# Designing a nanobody against an Anaerotignum recombinase family protein

The target, a recombinase family protein from Anaerotignum, or possibly one domain of it: MQRHIPLGYCVAQGKAQIDPENSQVVQAIYQAYDNGASCNAIAKDLTAKGIRTANQKAVWHCCMVGKILENKKYLGDGFYPKMIEEALFQRVQNRRKERAEKLGKSKHPKRA

The starting nanobody, numbered sequentially rather than by an antibody scheme: QVQLVESGGGLVQSGDSLRLSCTASGRLFIFGTVGWYRQAPGKRRELVADISLLDITNYADSVKGRFTISRDNTKDTVYLQMNSLKPEDTAVYYCNAKRQNSDEQYWGKGTQVTVSS

Backbone model:
Amino acid sequence: MQRHIPLGYCVAQGKAQIDPENSQVVQAIYQAYDNGASCNAIAKDLTAKGIRTANQKAVWHCCMVGKILENKKYLGDGFYPKMIEEALFQRVQNRRKERAEKLGKSKHPKRA
Amino acid sequence: QVQLVESGGGLVQSGDSLRLSCTASGRLFIFGTVGWYRQAPGKRRELVADISLLDITNYADSVKGRFTISRDNTKDTVYLQMNSLKPEDTAVYYCNAKRQNSDEQYWGKGTQVTVSS
Repeated sequence: MQRHIPLGYCVAQGKAQIDPENSQVVQAIYQAYDNGASCNAIAKDLTAKGIRTANQKAVWHCCMVGKILENKKYLGDGFYPKMIEEALFQRVQNRRKERAEKLGKSKHPKRA
Repeated sequence: QVQLVESGGGLVQSGDSLRLSCTASGRLFIFGTVGWYRQAPGKRRELVADISLLDITNYADSVKGRFTISRDNTKDTVYLQMNSLKPEDTAVYYCNAKRQNSDEQYWGKGTQVTVSS
């Protein structure tokens, strides 16, 4: 049912908690993007490494990576604990904007 | 609790190669950064190389071009390929694993590498 829980969190006893394994995947996605990797390259690398998606599928697609990179819940709110530092999150958003401008302003990089 | 076990150390001659392995008792991918440090007698422990979950690498200047780090999360193992070994590479080599944005880290017991001239 509740497949809307972002990767890296789990819900126990009505509270969101950091998932110790999958939170490291989220951290790695942000770090790799901040270091210059494309969403498509990250998706291919996650797939090759056998890391499962939030829905436990074997194959990652760039749109899944993109959704993780834009998700403000990782900054923390009243329910989700903070997982991604604000500075890193902002650098990632700035880079996403820069790349979208170079590719003709697409926010859905179907050609990446 | 994660235990890290190093292997592959030994005594070799200058110019030889060695490959170190570090295997985790648990799943290695739960650590954002894994790597190798070394400590020679009378010296401080220093970073040799580390690697992120998605293969971003960092090397000490003294080993660049000679050493290569890699990780295989399906085997829960990190490797250090050491080529063109020199006597100054003689040290105990320690495996290290760090959880991103946390003070949580683990060390192996170390493996001795000795390079004779």

All structures and binding effects described here are computed, and none has been measured.

## Round 1

The binder's Phe29, in CDR1, rests against target Glu21. Its Gln100, in CDR3, touches target Gln27 and makes a backbone hydrogen bond to target Gln24. Does the Phe29Ser, Gln100His variant gain or lose affinity?

Prediction: It gains affinity and becomes the parent for the next round. Ser29 hydrogen-bonds to Glu21, while His100 keeps the glutamine's contacts. Elsewhere, binder Leu53 and Leu54 pick up packing, and binder Arg99 loses a hydrogen bond to the target's Pro20 backbone. A hydroxyl plausibly suits a carboxylate better than a phenyl ring does, but either change could account for the gain.

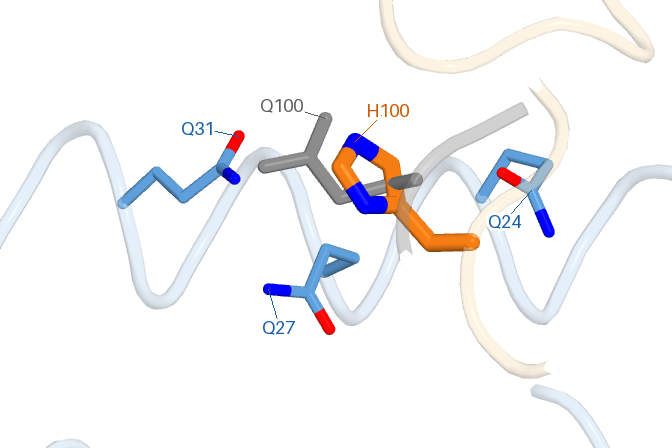
Gln100His near target Gln24, Gln27 and Gln31, with the old side chain gray, the new one orange and target residues blue. In every panel, a dashed line is a polar contact in that particular model; only those that persist from model to model count as bonds in the text.

## Round 2

Suppose Ser29Ile and Gly32Asn are introduced into CDR1, where Ser29 hydrogen-bonds to target Glu21 and the Gly32 backbone to target Gln24. What happens to binding?

Prediction: It probably weakens, so the parent stays. Ile29 touches Glu21 but cannot hydrogen-bond through its side chain. Asn32 keeps the backbone bond, and binder His100 gains a bond to target Gln27. Losing the serine hydroxyl may be the cost, though the asparagine could also contribute.

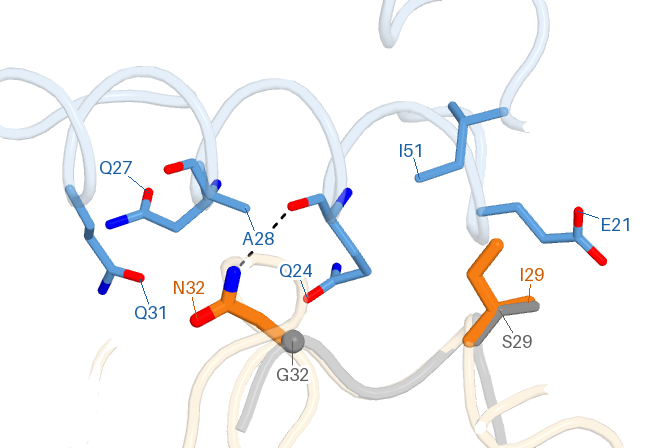
Gly32Asn and Ser29Ile near target Glu21 and Gln24.

## Round 3

The binder's Gly32 bonds to target Gln24, and Leu53 in CDR2 lies against Gln24, Val25 and Ala28 on a target helix. Do Gly32Arg and Leu53Gln weaken binding?

Prediction: Yes, severely. The variant has no reliable binding pose, and the parent is kept. Arginine may crowd the space beside Gln24, and glutamine brings a polar amide to a largely nonpolar patch. Their effects cannot be separated here.

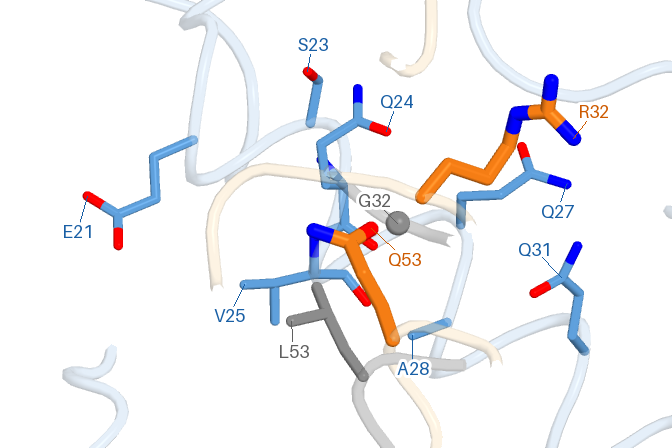
Leu53Gln and Gly32Arg laid onto the parent's pose, near target Gln24, Val25 and Ala28.

## Round 4

In the parent, Asn101 of CDR3 touches Met83 in a target loop and hydrogen-bonds to its backbone. Does the Asn101Ser variant hold the target more tightly?

Prediction: Seemingly not; its grip loosens sharply, and it is dropped. This change alone leaves no dependable pose. Serine is also polar, but it is probably too short to reach the backbone as the asparagine amide does.

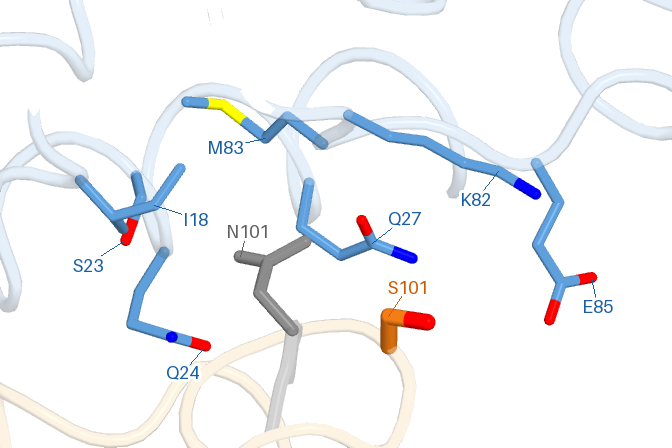
Asn101Ser near target Ile18, Lys82 and Met83.

## Round 5

The binder's Phe31, in CDR1, grazes target Gln24, while Leu54 in CDR2 nestles among target Ala28, Ile29 and Leu46. Do Phe31Leu and Leu54Val raise or lower affinity?

Prediction: They lower it greatly, and the parent stands. No convincing complex emerges. Valine is hydrophobic but shorter than leucine, so it may leave the patch unfilled. Phe31 could also help shape its loop, so the cause is uncertain.

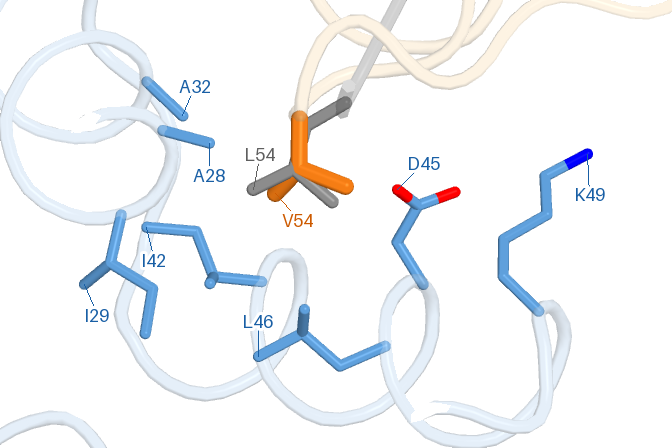
Leu54Val near target Ala28, Ile29 and Leu46.

## Round 6

Asp55 in CDR2 forms a salt bridge with target Lys49, although it also sits near the like-charged target Asp45. Lys98 in CDR3 only brushes target Gln24. What would Asp55Tyr with Lys98Leu do to binding?

Prediction: It would probably weaken a great deal, so neither change is kept. The pose becomes uncertain. Tyrosine removes any repulsion from Asp45 but gives up the salt bridge, possibly a poor trade. Removing the charge at binder position 98 may matter too.

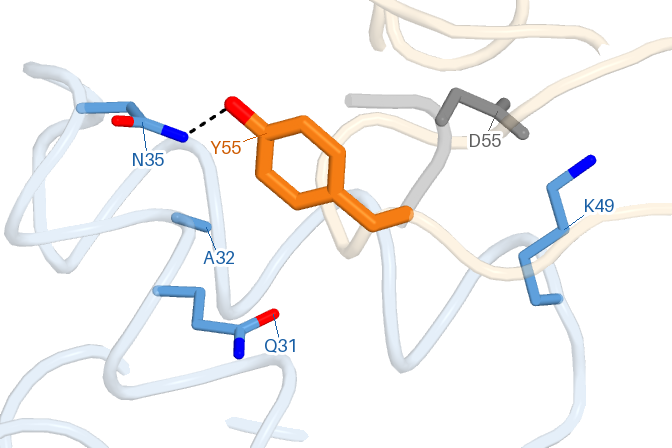
Asp55Tyr near target Asn35 and Lys49.

## Round 7

The binder's Leu53 covers target Gln24, Val25 and Ala28, and its Asn101 bonds to the target's Met83 backbone. Is binding weakened by Leu53Pro and Asn101Thr?

Prediction: Yes, heavily, with no trustworthy pose; the parent remains. Proline constrains the backbone and offers less reach than leucine. Threonine, like serine, may fall short of Met83. Either could be enough.

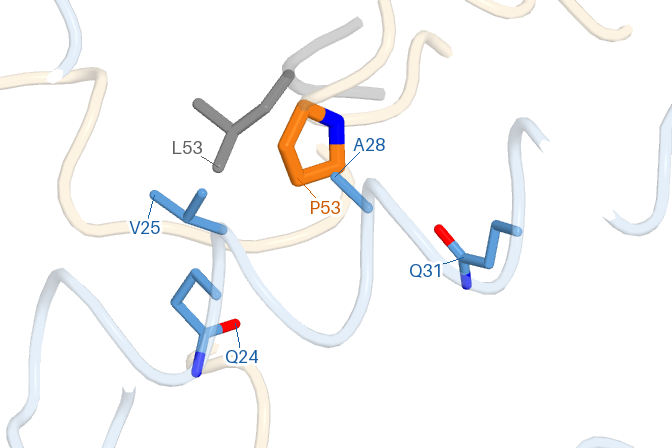
Leu53Pro laid onto the parent's pose, near target Gln24, Val25 and Ala28.

## Round 8

The binder's Gly32 backbone bonds to target Gln24, and its Leu54 contacts target Ala28, Ile29 and Leu46. Do Gly32Ala and Leu54Asp tighten the hold?

Prediction: Seemingly not; the hold is far weaker, and both are discarded. The binder finds no clear placement. Burying a carboxylate among nonpolar side chains is costly, which makes Asp54 the likelier culprit, though the added methyl at position 32 is not tested alone.

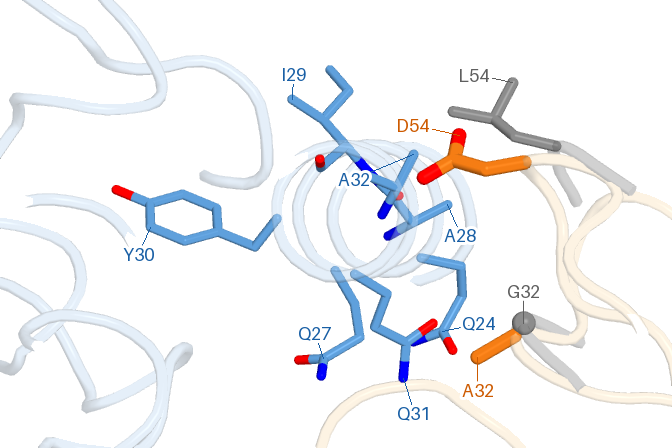
Leu54Asp and Gly32Ala laid onto the parent's pose, near target Gln24, Ala28 and Ile29.

## Round 9

The binder's Ser29 hydrogen-bonds to target Glu21, and its Asn101 to the target's Met83 backbone. Does the Ser29Ile, Asn101Thr variant gain or lose affinity?

Prediction: It loses a great deal, and the parent is unchanged. No credible pose remains. The complex survived Ile29 in round 2, whereas every replacement of Asn101 so far has come without a clear pose, so suspicion falls mainly on the threonine.

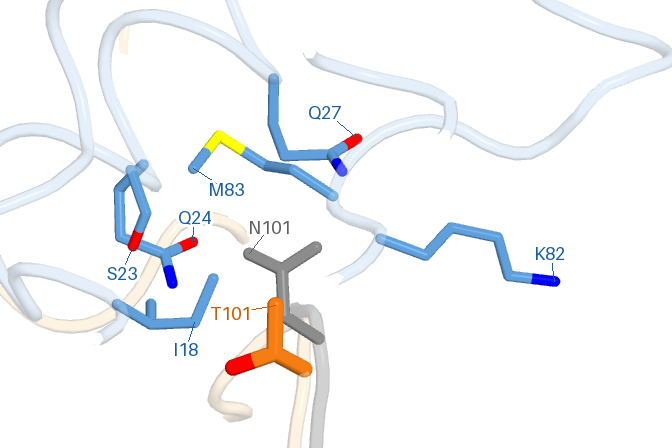
Asn101Thr near target Ile18, Lys82 and Met83.

## Round 10

Suppose His100Phe is made in CDR3, where the histidine lies against target Gln27 and bonds through its backbone to target Gln24. How does binding respond?

Prediction: It probably weakens, and histidine is retained. Phe100 makes the same contacts, so these do not explain the loss. Perhaps a ring with polar nitrogens suits the neighboring glutamines better than a pure hydrocarbon does.

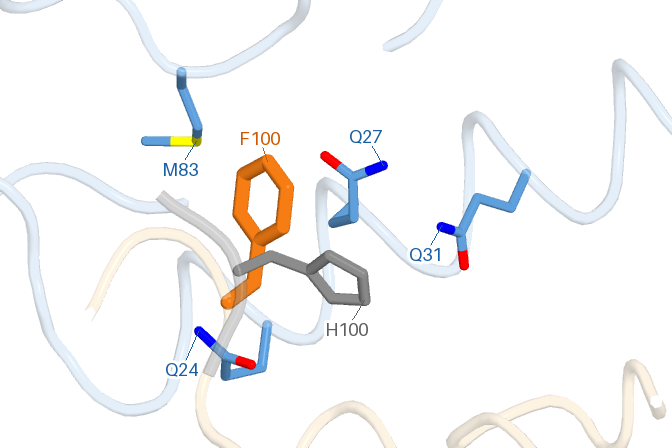
His100Phe near target Gln24, Gln27 and Gln31.

## Round 11

In CDR2, Ser52 makes glancing contact with target Gln31, and Leu53 sits on target Gln24, Val25 and Ala28. Do Ser52Leu and Leu53Asn weaken binding?

Prediction: Yes, drastically, so the parent carries on. The variant has no settled position on the target. Asparagine is close to leucine in size but polar, which probably suits Val25 and Ala28 poorly. Extra bulk at position 52 might also distort the loop.

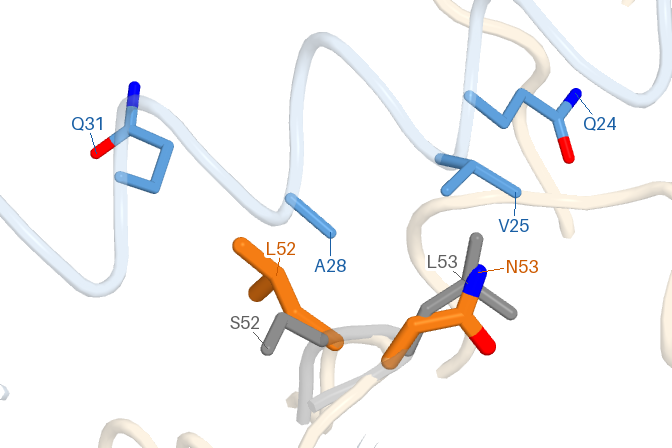
Leu53Asn and Ser52Leu near target Val25, Ala28 and Gln31.

## Round 12

The binder's His100 engages target Gln24 and Gln27, and its Asn101 engages target Met83. Does the His100Pro, Asn101Gly variant hold on more tightly?

Prediction: Seemingly not; its grip is much looser, and it is set aside. No pose is well supported. Proline lacks a backbone NH and glycine lacks a side chain, so the pair may both reshape CDR3 and strip it of hydrogen bonds.

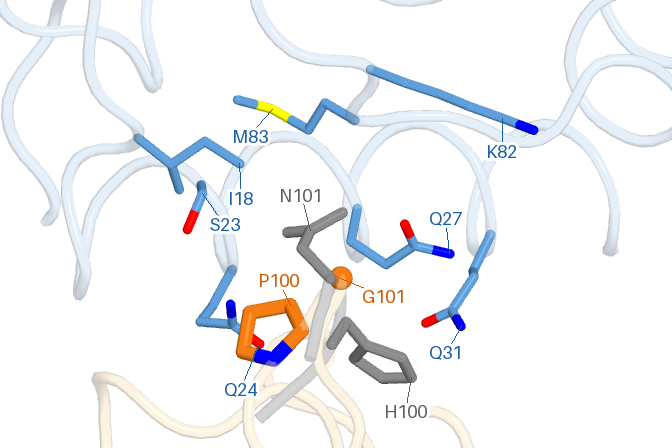
Asn101Gly and His100Pro laid onto the parent's pose, near target Gln24, Gln27 and Met83.

## Round 13

The binder's Leu53 meets target Gln24, Val25 and Ala28, while its Asp55 pairs with target Lys49 near target Asp45. Which way does affinity move with Leu53Tyr and Asp55Gln?

Prediction: It falls steeply, and the parent is kept. The complex is no longer well defined. Tyrosine may be too large to fit against the helix, and neutral glutamine cannot form the salt bridge. Neither explanation is tested separately.

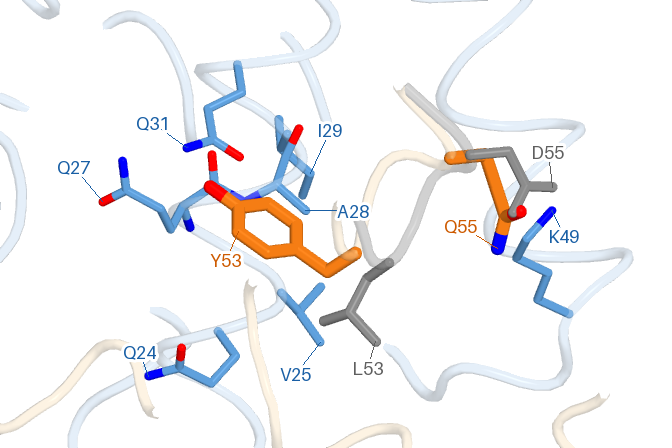
Leu53Tyr and Asp55Gln laid onto the parent's pose, near target Val25, Ala28 and Lys49.

## Round 14

Ile56 in CDR2 leans on target Ala32 and Asn35. What would Ile56Thr do to binding?

Prediction: It would likely improve, and this variant becomes the parent. Thr56 touches only Asn35. Binder His100 gains packing with target Gln24, but binder Ser29 loses contact with target Glu21, and binder Leu53 with target Ala28. These shifts do not readily explain the gain. A smaller, more polar side chain may simply sit more comfortably beside Asn35.

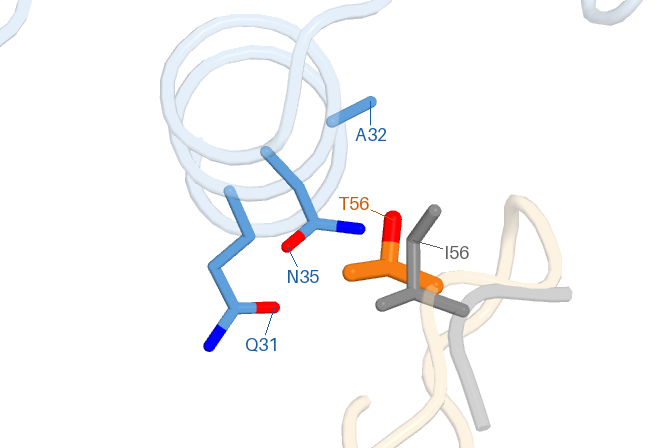
Ile56Thr near target Gln31, Ala32 and Asn35.

## Round 15

Ile30 in CDR1 rests on target Glu21, while Gln105 in CDR3 has no lasting contact with the target. Do Ile30Leu and Gln105Glu weaken binding?

Prediction: No, they strengthen it, and both pass into the new parent. Leu30 still touches Glu21, Glu105 makes no consistent contact, and binder Ser29 regains its hydrogen bond to Glu21. Leucine's different branching may let CDR1 settle better, or the added negative charge may act at a distance on this lysine-rich target. The credit cannot be assigned.

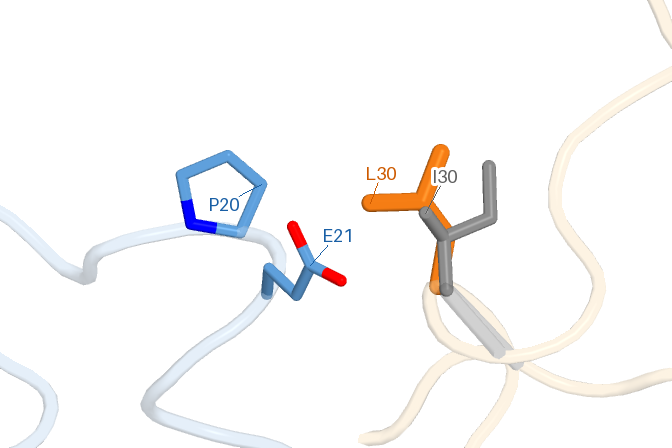
Ile30Leu near target Pro20 and Glu21.

## Round 16

The binder's Leu30 touches target Glu21, and its Leu54 fits against target Ala28, Ile29 and Leu46. Do Leu30Ile and Leu54Arg give a tighter grip?

Prediction: Seemingly not; the grip largely gives way, and the parent stays. No firm pose is found. Earlier parents accommodated Ile30, so the likelier problem is a long, charged arginine in a hydrophobic site.

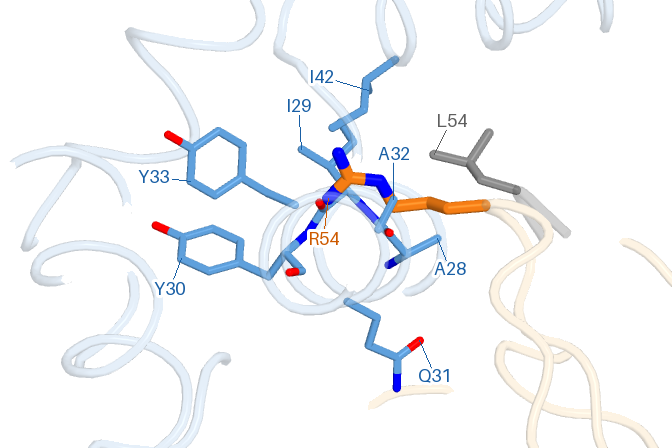
Leu54Arg laid onto the parent's pose, near target Ala28, Ile29 and Ala32.

## Round 17

The binder's Ser52 skims target Ala28 and Gln31, and its Leu54 contacts target Ala28, Ile29 and Leu46. Does the Ser52Trp, Leu54Val variant gain or lose affinity?

Prediction: It loses heavily and is not carried forward. Its placement is unreliable. Tryptophan may not fit where serine does, and valine may underfill the leucine's site. Both Val54 variants fare badly, although each carries a second change.

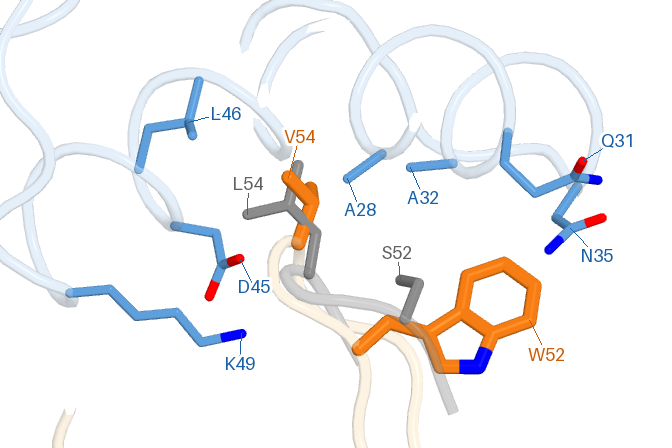
Leu54Val and Ser52Trp near target Ala28, Gln31 and Leu46.

## Round 18

Suppose Asp55Met and His100Lys are introduced. The binder's Asp55 pairs with target Lys49, and its His100 lies against target Gln24 and Gln27, with a backbone bond to Gln24. What happens to binding?

Prediction: It probably weakens sharply, leaving the parent in place. No persuasive pose appears. Methionine cannot pair with Lys49, and a flexible lysine may pack less neatly than the histidine ring. Either loss could dominate.

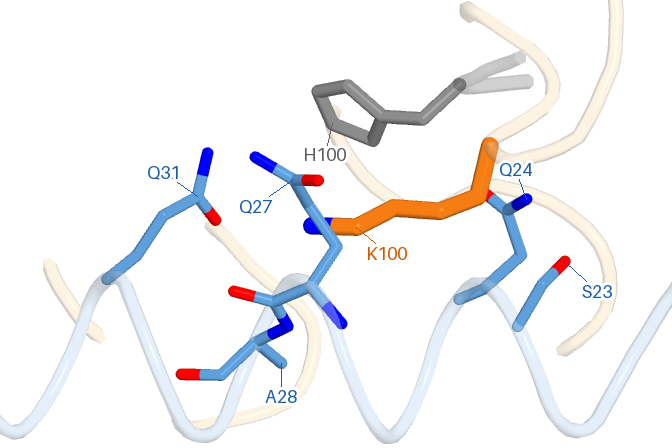
His100Lys laid onto the parent's pose, near target Gln24 and Gln27.

## Round 19

The binder's Gly32 makes its backbone hydrogen bond to target Gln24. Does Gly32Arg on its own weaken binding?

Prediction: Yes, greatly, and glycine is kept. The pose is lost, which suggests that arginine alone could account for round 3. Since the Asn32 variant kept both its pose and the backbone bond, the position can take a side chain, but arginine's length or charge seems too much.

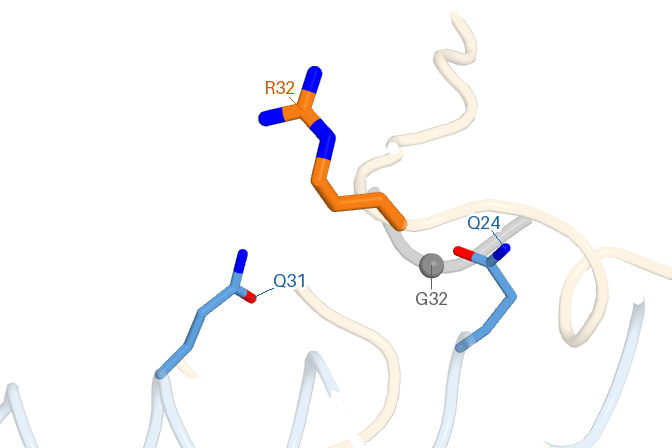
Gly32Arg near target Gln24 and Gln31.

## The resulting design

The best design is the parent from round 15, carrying Phe29Ser, Ile30Leu, Ile56Thr, Gln100His and Gln105Glu. It has a confidently modelled interface and is predicted to bind far better than the starting nanobody.

Its sequence: QVQLVESGGGLVQSGDSLRLSCTASGRLSLFGTVGWYRQAPGKRRELVADISLLDTTNYADSVKGRFTISRDNTKDTVYLQMNSLKPEDTAVYYCNAKRHNSDEEYWGKGTQVTVSS

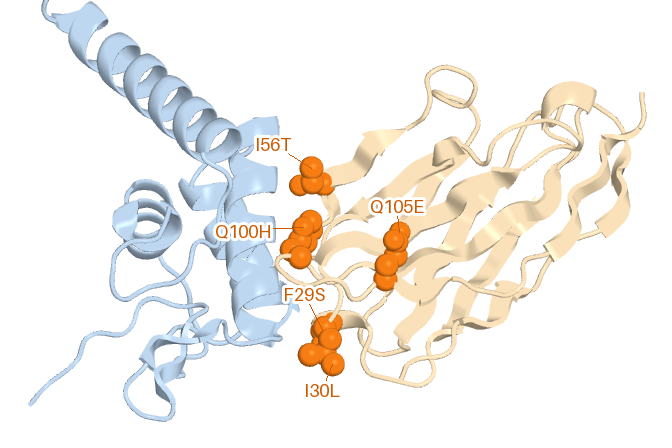
The whole final complex, with the target pale blue, the binder pale orange and side chains that differ from the start as orange spheres.

## What does this target want from a binder?

The predictions favor a hydrophobic CDR2 core with polar contacts around it. Binder Leu53 covers target Gln24 and Val25, and binder Leu54 meets target Ala28, Ile29 and Leu46. Every variant replacing either leucine fares far worse, though always with a second change. Beside them, the models favor Asp55 for its salt bridge to target Lys49, also on paired evidence, and threonine over isoleucine at position 56, next to target Asn35.

In CDR1, the favored design surrounds target Glu21 with a salt bridge from Arg27, a hydrogen bond from Ser29 and packing from Leu30. Target Gln24 takes backbone hydrogen bonds from binder Gly32 and His100, and packs against binder Arg99. In CDR3, histidine is preferred to phenylalanine beside target Gln27, and Asn101 touches target Ile18 and reaches the Met83 backbone.

The clearest things to avoid, each predicted from a single change, are arginine at binder position 32, serine at 101 and, less severely, phenylalanine at 100. The paired changes also caution against bulk at 52, polar or differently sized residues at 53 and 54, and loss of the negative charge at 55.